How does an antibody hold a surface where grease and charge sit side by side? That is the chemical problem at this site. The target's F34, I35, I64, W77 and F80 offer oily and aromatic surface that wants to be covered, while its E65, D68 and E99 carry negative charge that wants a partner, and its K84 adds a lone positive charge at one edge. A binder has to bury the first group without leaving the others unanswered.

The target is CtsX, a membrane protein of the transformation system in Campylobacter, the machinery with which the bacterium takes up DNA; the sequence here may be one domain of it. The structures and the outcomes alike are computed by a prediction model, and no experiment has tested them.

Target sequence: MKIIYFKLLLCLSFMQAIDIENSTYDTALFYEKFILQPNYENALNLAKYFYQNKAYEEAIYWAIEANDFDLEQKEAWLIFINAKLKQGKYEHALKAKNEYEKLLGIDLE

The binder is an antibody Fv, a VH paired with a VL. Residues are numbered sequentially along each chain, not by an antibody scheme.

Starting design: VH: QVQLVQSGAEVKKPGSSVKVSCKASGYTGNPNRFNWVRQAPGQGLEWIGQINTVFGDTNYNAKFQGRVTITVDKSTTTAYMELSSLRSEDTAVYFCAGLRRPDSDPYRDYWGQGTTVTVSS VL: DIQMTQSPSSLSASVGDRVTITCKASQDVFFNLAWYQQKPGKAPKFLIYYSMYTAWGVPDRFSGSGSGTDFTLTISSLQPEDFATYFCQQRYFGTHTFGQGTKLEIK

Structure prediction before any mutation:
């Protein structure tokens, strides 16, 4: 458990170096953009907004919605994983990391 | 065409458990989500929970938290819902539903035929 | 949990009528509202997601509107096959609560 937790933290610290900083826009603006044009980018922006505001359950919801539009883009996976870590759900975060690594291996071939 | 085929009807005693299966078949791949919904005789719909097959994440209705486990076997494309500590009020038809969104197209739903679970002493 | 209240509980209408069913959430669910159709002895069918978008294969006569706490399903010209029970469901997060249903009967 501690070794797995330590490896997960190191991996996600590196992954957190990727820019996931959210904008200062309010919730209504992001929702309006999404509903007018439902797509990966607009769902992802909702996930980023909620993550930055420490609303991790909402961030997870919108990371999943973004993933429905494009399974392979990493940003939604990173938000999901990091939000689970912030909730203390380390086993869920590790499972998601492993699933994404499997996906990358398939795509690299 | 995706089809969801559920396991057969079950008659259970109070305090026991039931595990309902939901097998997806077809050429279009697995649904991204499996939802479980039940309907007691003459009643409306009640959401039990879901599993996201991509992330492996589960969410349960708080009413069932601690009594329900939803799982997926990706090798057989089969979802499972196990409900423990059964009571007479758990008597219902249990439905599984798969949800997919192909790219920019609208969401598609796929439903199993329902599994009647009767809990009686 | 977020409660969903539908109105009316039952409705009688004729083929060709415009039918409106409403759903009220106990708190703000933004646009995260779905509508389902269910016929007796059958599984439900997904009609509307995000309050206003039709699911795959849903006829154009079905439409949804609303946001926040107040939502409407409209059938613009009722057909014989639309005789069913209709449910709303909030899908924001937590428990994805259904409304109690609206039974639509043919006069």
């Amino acid at each position: 458990m501690k070794i797995i937790y330590f490896k997960l933290l190191l991996c996600l610290s590196f992954m957190q170096a990727i820019d996931i900083e959210n904008s200062t826009y309010d919730t209504a603006l992001f929702y309006e953009k999404f509903i007018l044009q439902p797509n990966y980018e607009n769902a992802l922006n909702l996930a980023k907004y909620f993550y930055q505001n420490k609303a991790y359950e909402e961030a997870i919801y919108w990371a999943i919605e973004a993933n429905d539009f494009d399974l392979e883009q990493k940003e939604a996976w990173l938000i999901f994983i990091n939000a689970k870590l912030k909730q203390g759900k380390y086993e869920h975060a590790l499972k998601a990391k492993n699933e994404y690594e499997k996906l990358l291996g398939i795509d690299l071939e | 065409q995706v089809q969801l085929v559920q396991s057969g009807a079950e008659v259970k005693k109070p305090g026991s458990s039931v595990k309902v299966s939901c097998k997806a078949s077809g050429y279009t791949g697995n649904p991204n989500r499996f939802n479980w919904v039940r309907q007691a005789p003459g009643q409306g719909l009640e959401w039990i929970g879901q599993i996201n097959t991509v992330f492996g994440d589960t969410n349960y209705n708080a009413k069932f938290q601690g009594r329900v486990t939803i799982t997926v076997d990706k090798s057989t494309t089969t979802a499972y819902m196990e409900l423990s500590s059964l009571r007479s009020e758990d008597t219902a038809v249990y439905f599984c539903a798969g949800l997919r969104r192909p790219d920019s197209d609208p969401y598609r739903d796929y439903w199993g035929q329902g599994t009647t679970v009767t809990v009686s002493s | 949990d977020i409660q969903m209240t539908q109105s009316p509980s039952s409705l009688s209408a004729s083929v060709g009528d415009r039918v409106t069913i409403t759903c009220k959430a106990s708190q703000d669910v933004f646009f995260n509202l779905a509508w389902y159709q269910q016929k007796p002895g059958k599984a439900p069918k997904f009609l509307i997601y995000y309050s206003m978008y039709t699911a795959w294969g849903v006829p154009d006569r079905f439409s949804g509107s609303g946001s926040g706490t107040d939502f409407t399903l409209t059938i613009s010209s009722l057909q014989p096959e639309d005789f069913a029970t209709y449910f709303c469901q909030q899908r924001y997060f937590g428990t994805h609560t259904f409304g109690q249903g609206t039974k639509l009967e043919i006069k």

In the starting model, VH R33 forms salt bridges with the target's E65 and D68, VH D57 forms one with K84, and VH K74 forms one with E99. VH F55 covers I64, W77 and F80, while the VL loops lie over F34 and I35. Each candidate below is made from the best design so far, which at first is this one.

The first candidate carries VL F31N, in the first VL loop (CDR-L1). The phenylalanine rests against the target's I35. Is F31N something I'd regret ordering, binding-wise?

Result: Probably; binding is predicted to get worse, so the starting design stays the best. N31 still touches the target's I35, and its backbone now hydrogen-bonds to the target's Y31. The likely reason is that a small polar side chain covers an oily neighbour less well than an aromatic ring does.

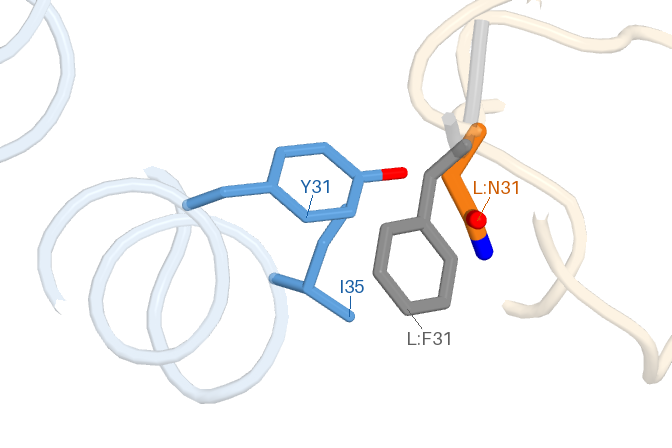
VL F31N near the target's Y31 and I35, with the old side chain in gray, the new one in orange and the target's residues in blue. The close-ups each come from a single predicted structure, whose polar contacts are dashed; a bond that most other predictions lack is treated as absent in the text.

Next door in the same loop, VL F30 lies against the target's T27 and Y31. The edit is F30K. Tighter or looser binding after F30K?

Result: Neither, really, according to the prediction, and the starting design remains the best. K30 keeps the contact with the target's Y31 but gives up T27. Perhaps the carbon chain of lysine covers enough of the tyrosine to stand in for the ring.

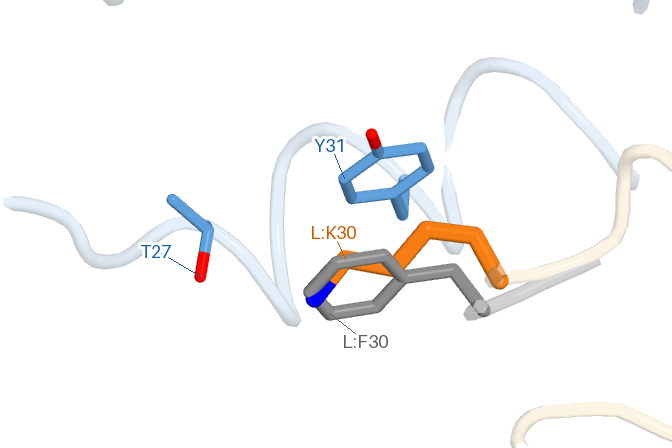
VL F30K beside the target's T27 and Y31.

VH R33, in CDR-H1, holds salt bridges with the target's E65 and D68. The edit is R33Y, an aromatic ring in place of a positive charge. I wonder if you could help me understand the effect of R33Y on how well the binder recognises the target.

Result: Recognition is predicted to suffer, and the edit is dropped. Y33 lies against the target's I64 instead, and both salt bridges are gone. VH N32 picks up a hydrogen bond to D68 and VL N32 one to Y31, while VL F93 loses its contact with E57. The probable cause is two acids left without their positive partner.

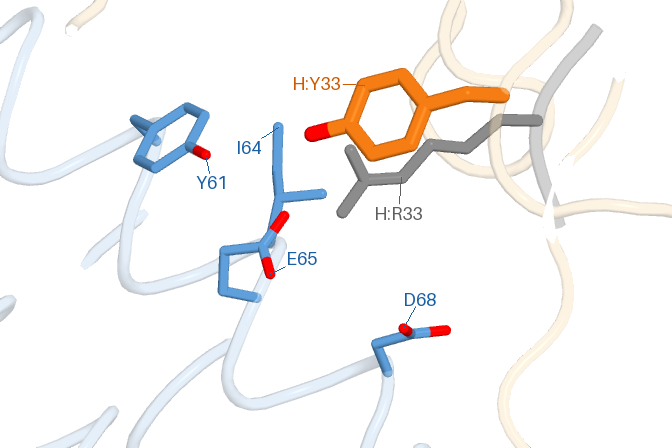
VH R33Y with the target's Y61, I64, E65 and D68.

VH D57, in CDR-H2, touches the target's F80 and forms a salt bridge with K84. The edit is D57N, which keeps nearly the same shape but removes the charge. Is D57N something I'd regret ordering, binding-wise?

Result: Probably; the model expects worse binding, and the best design so far is unchanged. N57 still touches the target's F80, but the salt bridge with K84 is lost. With size almost constant, the missing negative charge is the likeliest explanation.

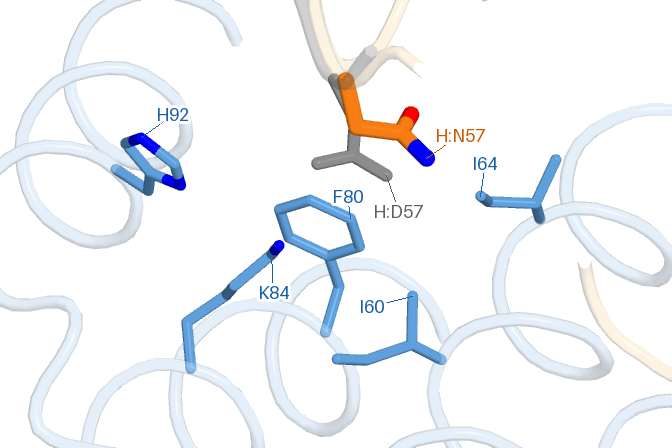
VH D57N near the target's I60, I64, F80, K84 and H92.

VH P102 sits in CDR-H3 and makes no steady contact with the target. The edit is P102K. Tighter or looser binding after P102K?

Result: Tighter, the model predicts, so this becomes the best design so far. K102 itself makes no steady contact either. Elsewhere, VH N32 gains a hydrogen bond to the target's D68 and VL Y92 comes to rest on Y31. The contacts don't explain the gain directly; a general attraction between the added positive charge and the acids on this surface is possible, but only a guess.

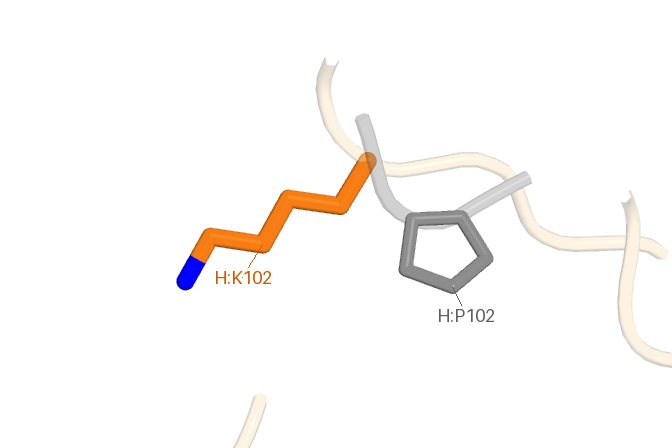
VH P102K, with no target residue close enough to be drawn.

Two edits come together in the next candidate, both in VL. N32L is in CDR-L1, where the asparagine makes only slight contact with the target's Y31 and Y61. G94N is in CDR-L3, where the glycine has no steady contact. I wonder if you could help me understand the effect of N32L with G94N on how well the binder recognises the target.

Result: Recognition is predicted to improve, and both edits are carried forward. L32 now packs against the target's W62, and N94 just grazes E57. VL F31 also reaches F34 and W62, and the backbone of VH D103 bonds with that of F69, though the two contacts gained with P102K disappear. An oily side chain suits an aromatic neighbour, which may favor the leucine, but the edits were not tested apart.

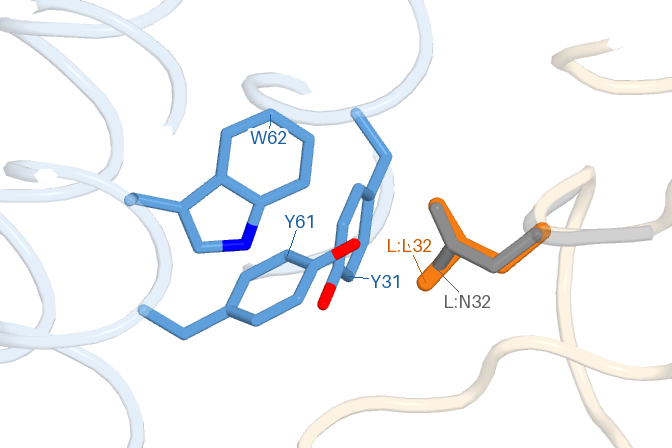
VL N32L beside the target's Y31, Y61 and W62.

VH S104, in CDR-H3, has no steady contact with the target. The edit is S104N, slightly longer and still polar. Is S104N something I'd regret ordering, binding-wise?

Result: Not really; predicted binding is essentially unchanged, and the best design so far stays as it was. N104 only brushes the target's P38, N39 and F69. Such light contact probably adds too little to matter.

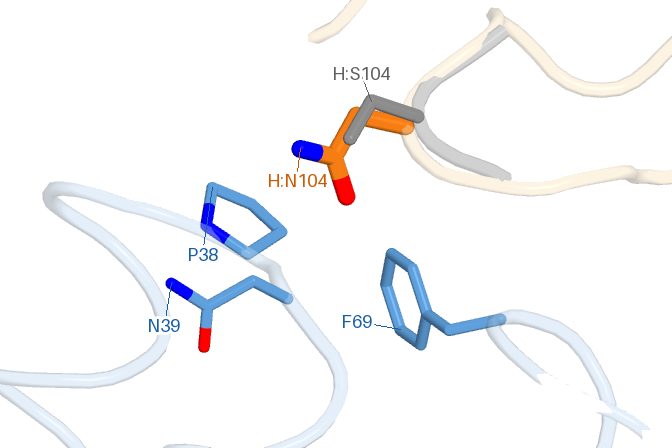
VH S104N near the target's P38, N39 and F69.

VL F93, in CDR-L3, lies against the target's E58 and Y61. The edit is F93S, which removes the whole ring. Tighter or looser binding after F93S?

Result: Neither, really, in the model's view, and the edit is not kept. S93 makes no steady contact, but the backbone of VL R91 gains a hydrogen bond to the target's Y61. That new bond may make up for the lost ring, which had one acidic neighbour that gives an oily group little reward.

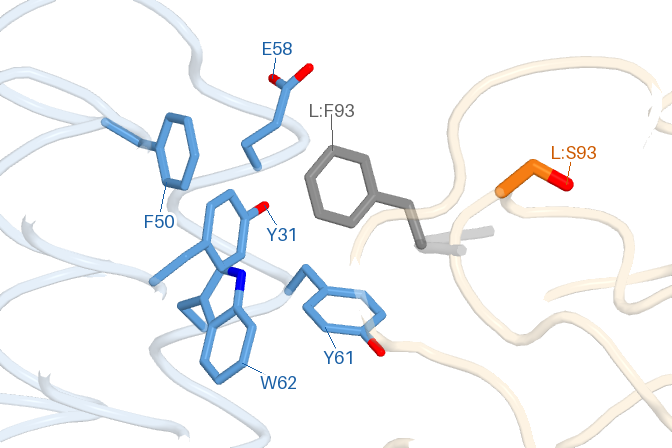
VL F93S with the target's Y31, F50, E58, Y61 and W62.

Back at VL F30, whose ring touches the target's Y31 in the current best design, the edit is F30Y. I wonder if you could help me understand the effect of F30Y on how well the binder recognises the target.

Result: Recognition is predicted to stay essentially the same, so F30 is retained. Y30 touches the target's T27 as well as Y31. The aromatic ring is preserved, and the added hydroxyl seems to bring no clear benefit.

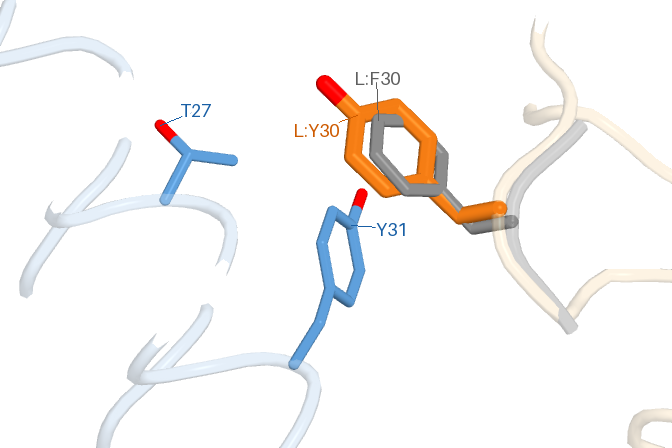
VL F30Y beside the target's T27 and Y31.

VH V54, in CDR-H2, packs against the target's L71 and W77. The edit is V54A, a smaller side chain that is still nonpolar. Is V54A something I'd regret ordering, binding-wise?

Result: No, it is predicted to improve binding, and it joins the best design so far. A54 keeps the target's W77 and lets go of L71, while VH N52 and VH D57 both gain contact with I64. Less bulk at this position may let the rest of the loop settle closer.

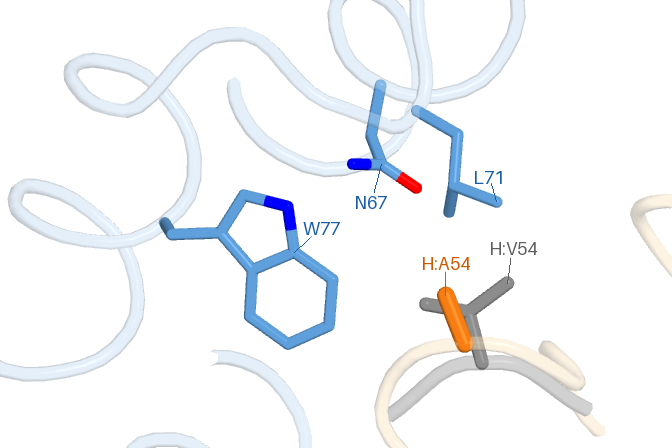
VH V54A near the target's N67, L71 and W77.

The next candidate pairs two VH edits. N32K is in CDR-H1, where the asparagine rests on the target's D68. S104N returns in CDR-H3, where the serine has no steady contact. Tighter or looser binding after N32K with S104N?

Result: Looser, by the prediction, and neither edit is kept. The side chain of K32 hydrogen-bonds to the backbone of the target's N67 and D68 and still packs on D68, while N104 again only brushes P38, N39 and F69. On paper the lysine gains contacts, so they don't explain the loss, and the pair alone can't say which edit is responsible.

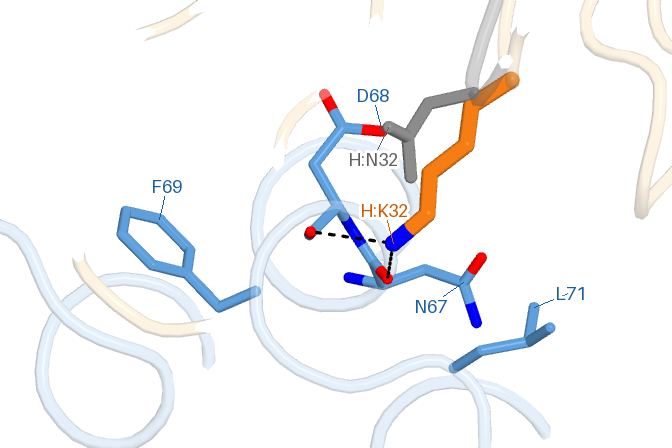
VH N32K with the target's N67, D68, F69 and L71.

Another pair follows. VH D57Y replaces an aspartate that touches the target's I64 and F80 and forms a salt bridge with K84. VL F30K replaces the phenylalanine resting on Y31. I wonder if you could help me understand the effect of D57Y with F30K on how well the binder recognises the target.

Result: Recognition is predicted to be about the same, and the best design so far stands. Y57 loses the salt bridge but hydrogen-bonds to the target's E57 and packs on I60, I64, F80 and K84; K30 still rests on Y31. The broad tyrosine may repay in contact area what it gives up in charge, though the edits were made together.

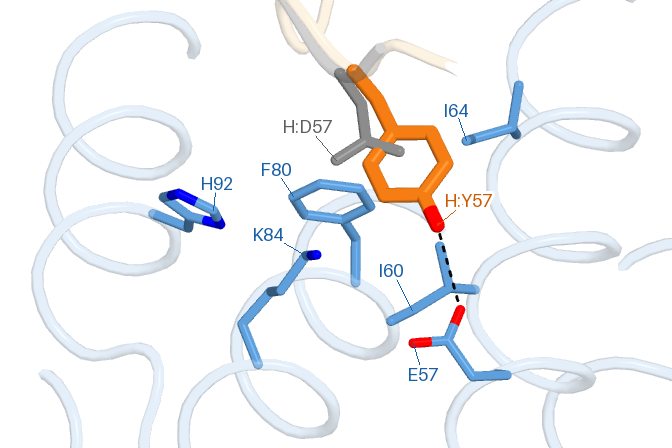
VH D57Y near the target's E57, I60, I64, F80, K84 and H92.

Now VH N32K comes alone, again replacing the asparagine that rests on the target's D68. Is N32K something I'd regret ordering, binding-wise?

Result: Probably; binding is predicted to get worse, and N32 stays. The side chain of K32 hydrogen-bonds to the backbone of the target's D68 and packs on the same residue, and VH Y107 gains a hydrogen bond to E65. So this edit is unfavorable even without S104N. The contacts don't show why; a lysine beside an acid looks sensible, yet the model does not reward it here.

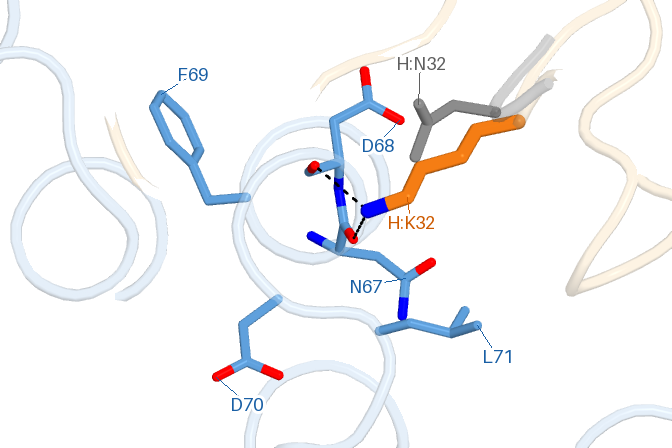
VH N32K beside the target's N67, D68, F69, D70 and L71.

Two VH edits are combined here. D57E lengthens the acid that touches the target's I64 and F80 and pairs with K84. Y107F, in CDR-H3, removes the hydroxyl from a tyrosine that packs on D68 and hydrogen-bonds to it. Tighter or looser binding after D57E with Y107F?

Result: Neither, really, as far as the model can tell, and the best design so far is kept. E57 preserves every contact of the aspartate, salt bridge included. F107 still packs on the target's D68 without the hydrogen bond, and VH N32 loses its contact there. Keeping the negative charge opposite K84 probably helps hold things level, but the pair hides what each edit does.

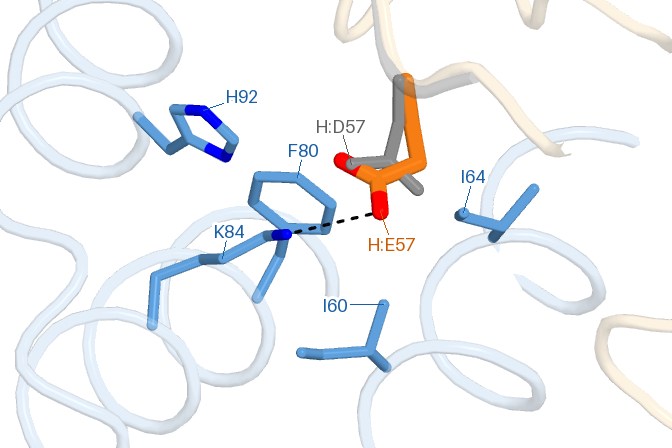
VH D57E with the target's I60, I64, F80, K84 and H92.

VL Y50, in CDR-L2, packs on the target's F34 and I35 and hydrogen-bonds to E65. The edit is Y50A, which strips the side chain to a stub. I wonder if you could help me understand the effect of Y50A on how well the binder recognises the target.

Result: Recognition is predicted to suffer badly, and the edit is rejected. A50 touches only the target's I35, and the whole binder shifts its pose. VH R101 gains a salt bridge with E65, and VH N52 and K102 gain hydrogen bonds, but A54 leaves W77, K74 loses E99 and D103 loses F69. The tyrosine offers both a ring and a polar group, and alanine can replace neither.

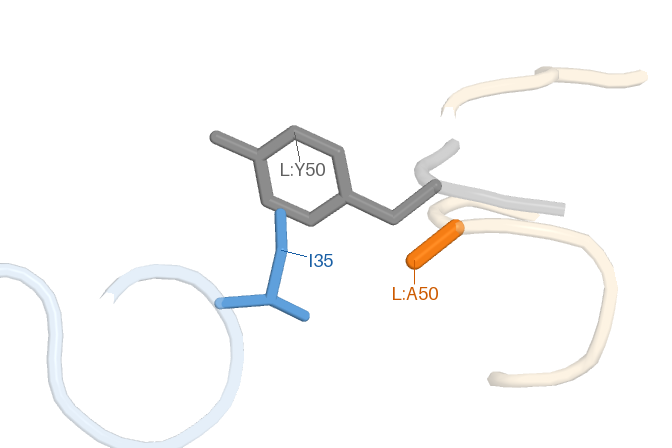
VL Y50A near the target's I35, with the old binder laid onto the new pose.

Which design ends up ahead? The one carrying VH P102K and V54A with VL N32L and G94N, predicted to bind far better than the starting design.

Final design: VH: QVQLVQSGAEVKKPGSSVKVSCKASGYTGNPNRFNWVRQAPGQGLEWIGQINTAFGDTNYNAKFQGRVTITVDKSTTTAYMELSSLRSEDTAVYFCAGLRRKDSDPYRDYWGQGTTVTVSS VL: DIQMTQSPSSLSASVGDRVTITCKASQDVFFLLAWYQQKPGKAPKFLIYYSMYTAWGVPDRFSGSGSGTDFTLTISSLQPEDFATYFCQQRYFNTHTFGQGTKLEIK

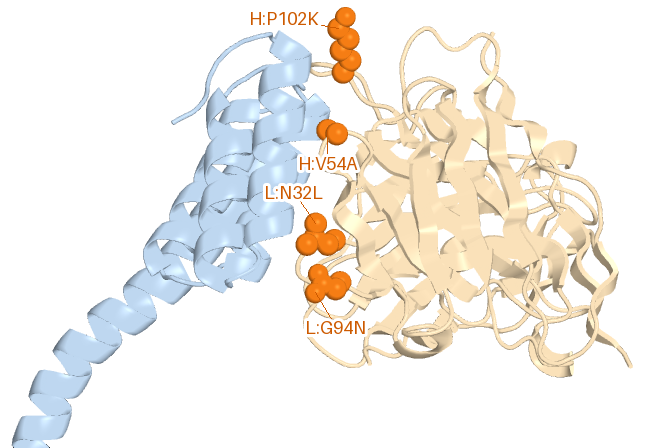
The whole final complex, with the target in pale blue, the binder in pale orange, and the side chains that differ from the start as orange spheres.

So what does this target want from a binder? The predictions favor an aromatic residue with a polar group at VL 50, where tyrosine covers the target's F34 and I35 and also reaches E65; cutting it to alanine costs the most. They favor an aromatic ring at VL 31 over asparagine, and arginine at VH 33, facing E65 and D68, over tyrosine. At VH 57, opposite K84, an acid looks sound and asparagine does not; tyrosine may also serve, though it was tried only alongside another edit.

Where is there room to move? Alanine is favored over valine at VH 54, against W77. Leucine at VL 32, near W62, looks promising, but it shares its credit with G94N. Lysine at VH 102 is favored without a contact to explain it. VL 30 accepts phenylalanine, tyrosine or lysine, while VL 93 and VH 104 seem to matter little by themselves.

What is best avoided? Removing a charge that has a partner, trimming the rings that cover F34 and I35, and assuming that any positive charge near an acid will help: lysine at VH 32 is disfavored despite its added hydrogen bonds. VH F55 and K74 also make contacts worth keeping in view, but neither was varied, so their importance remains untested.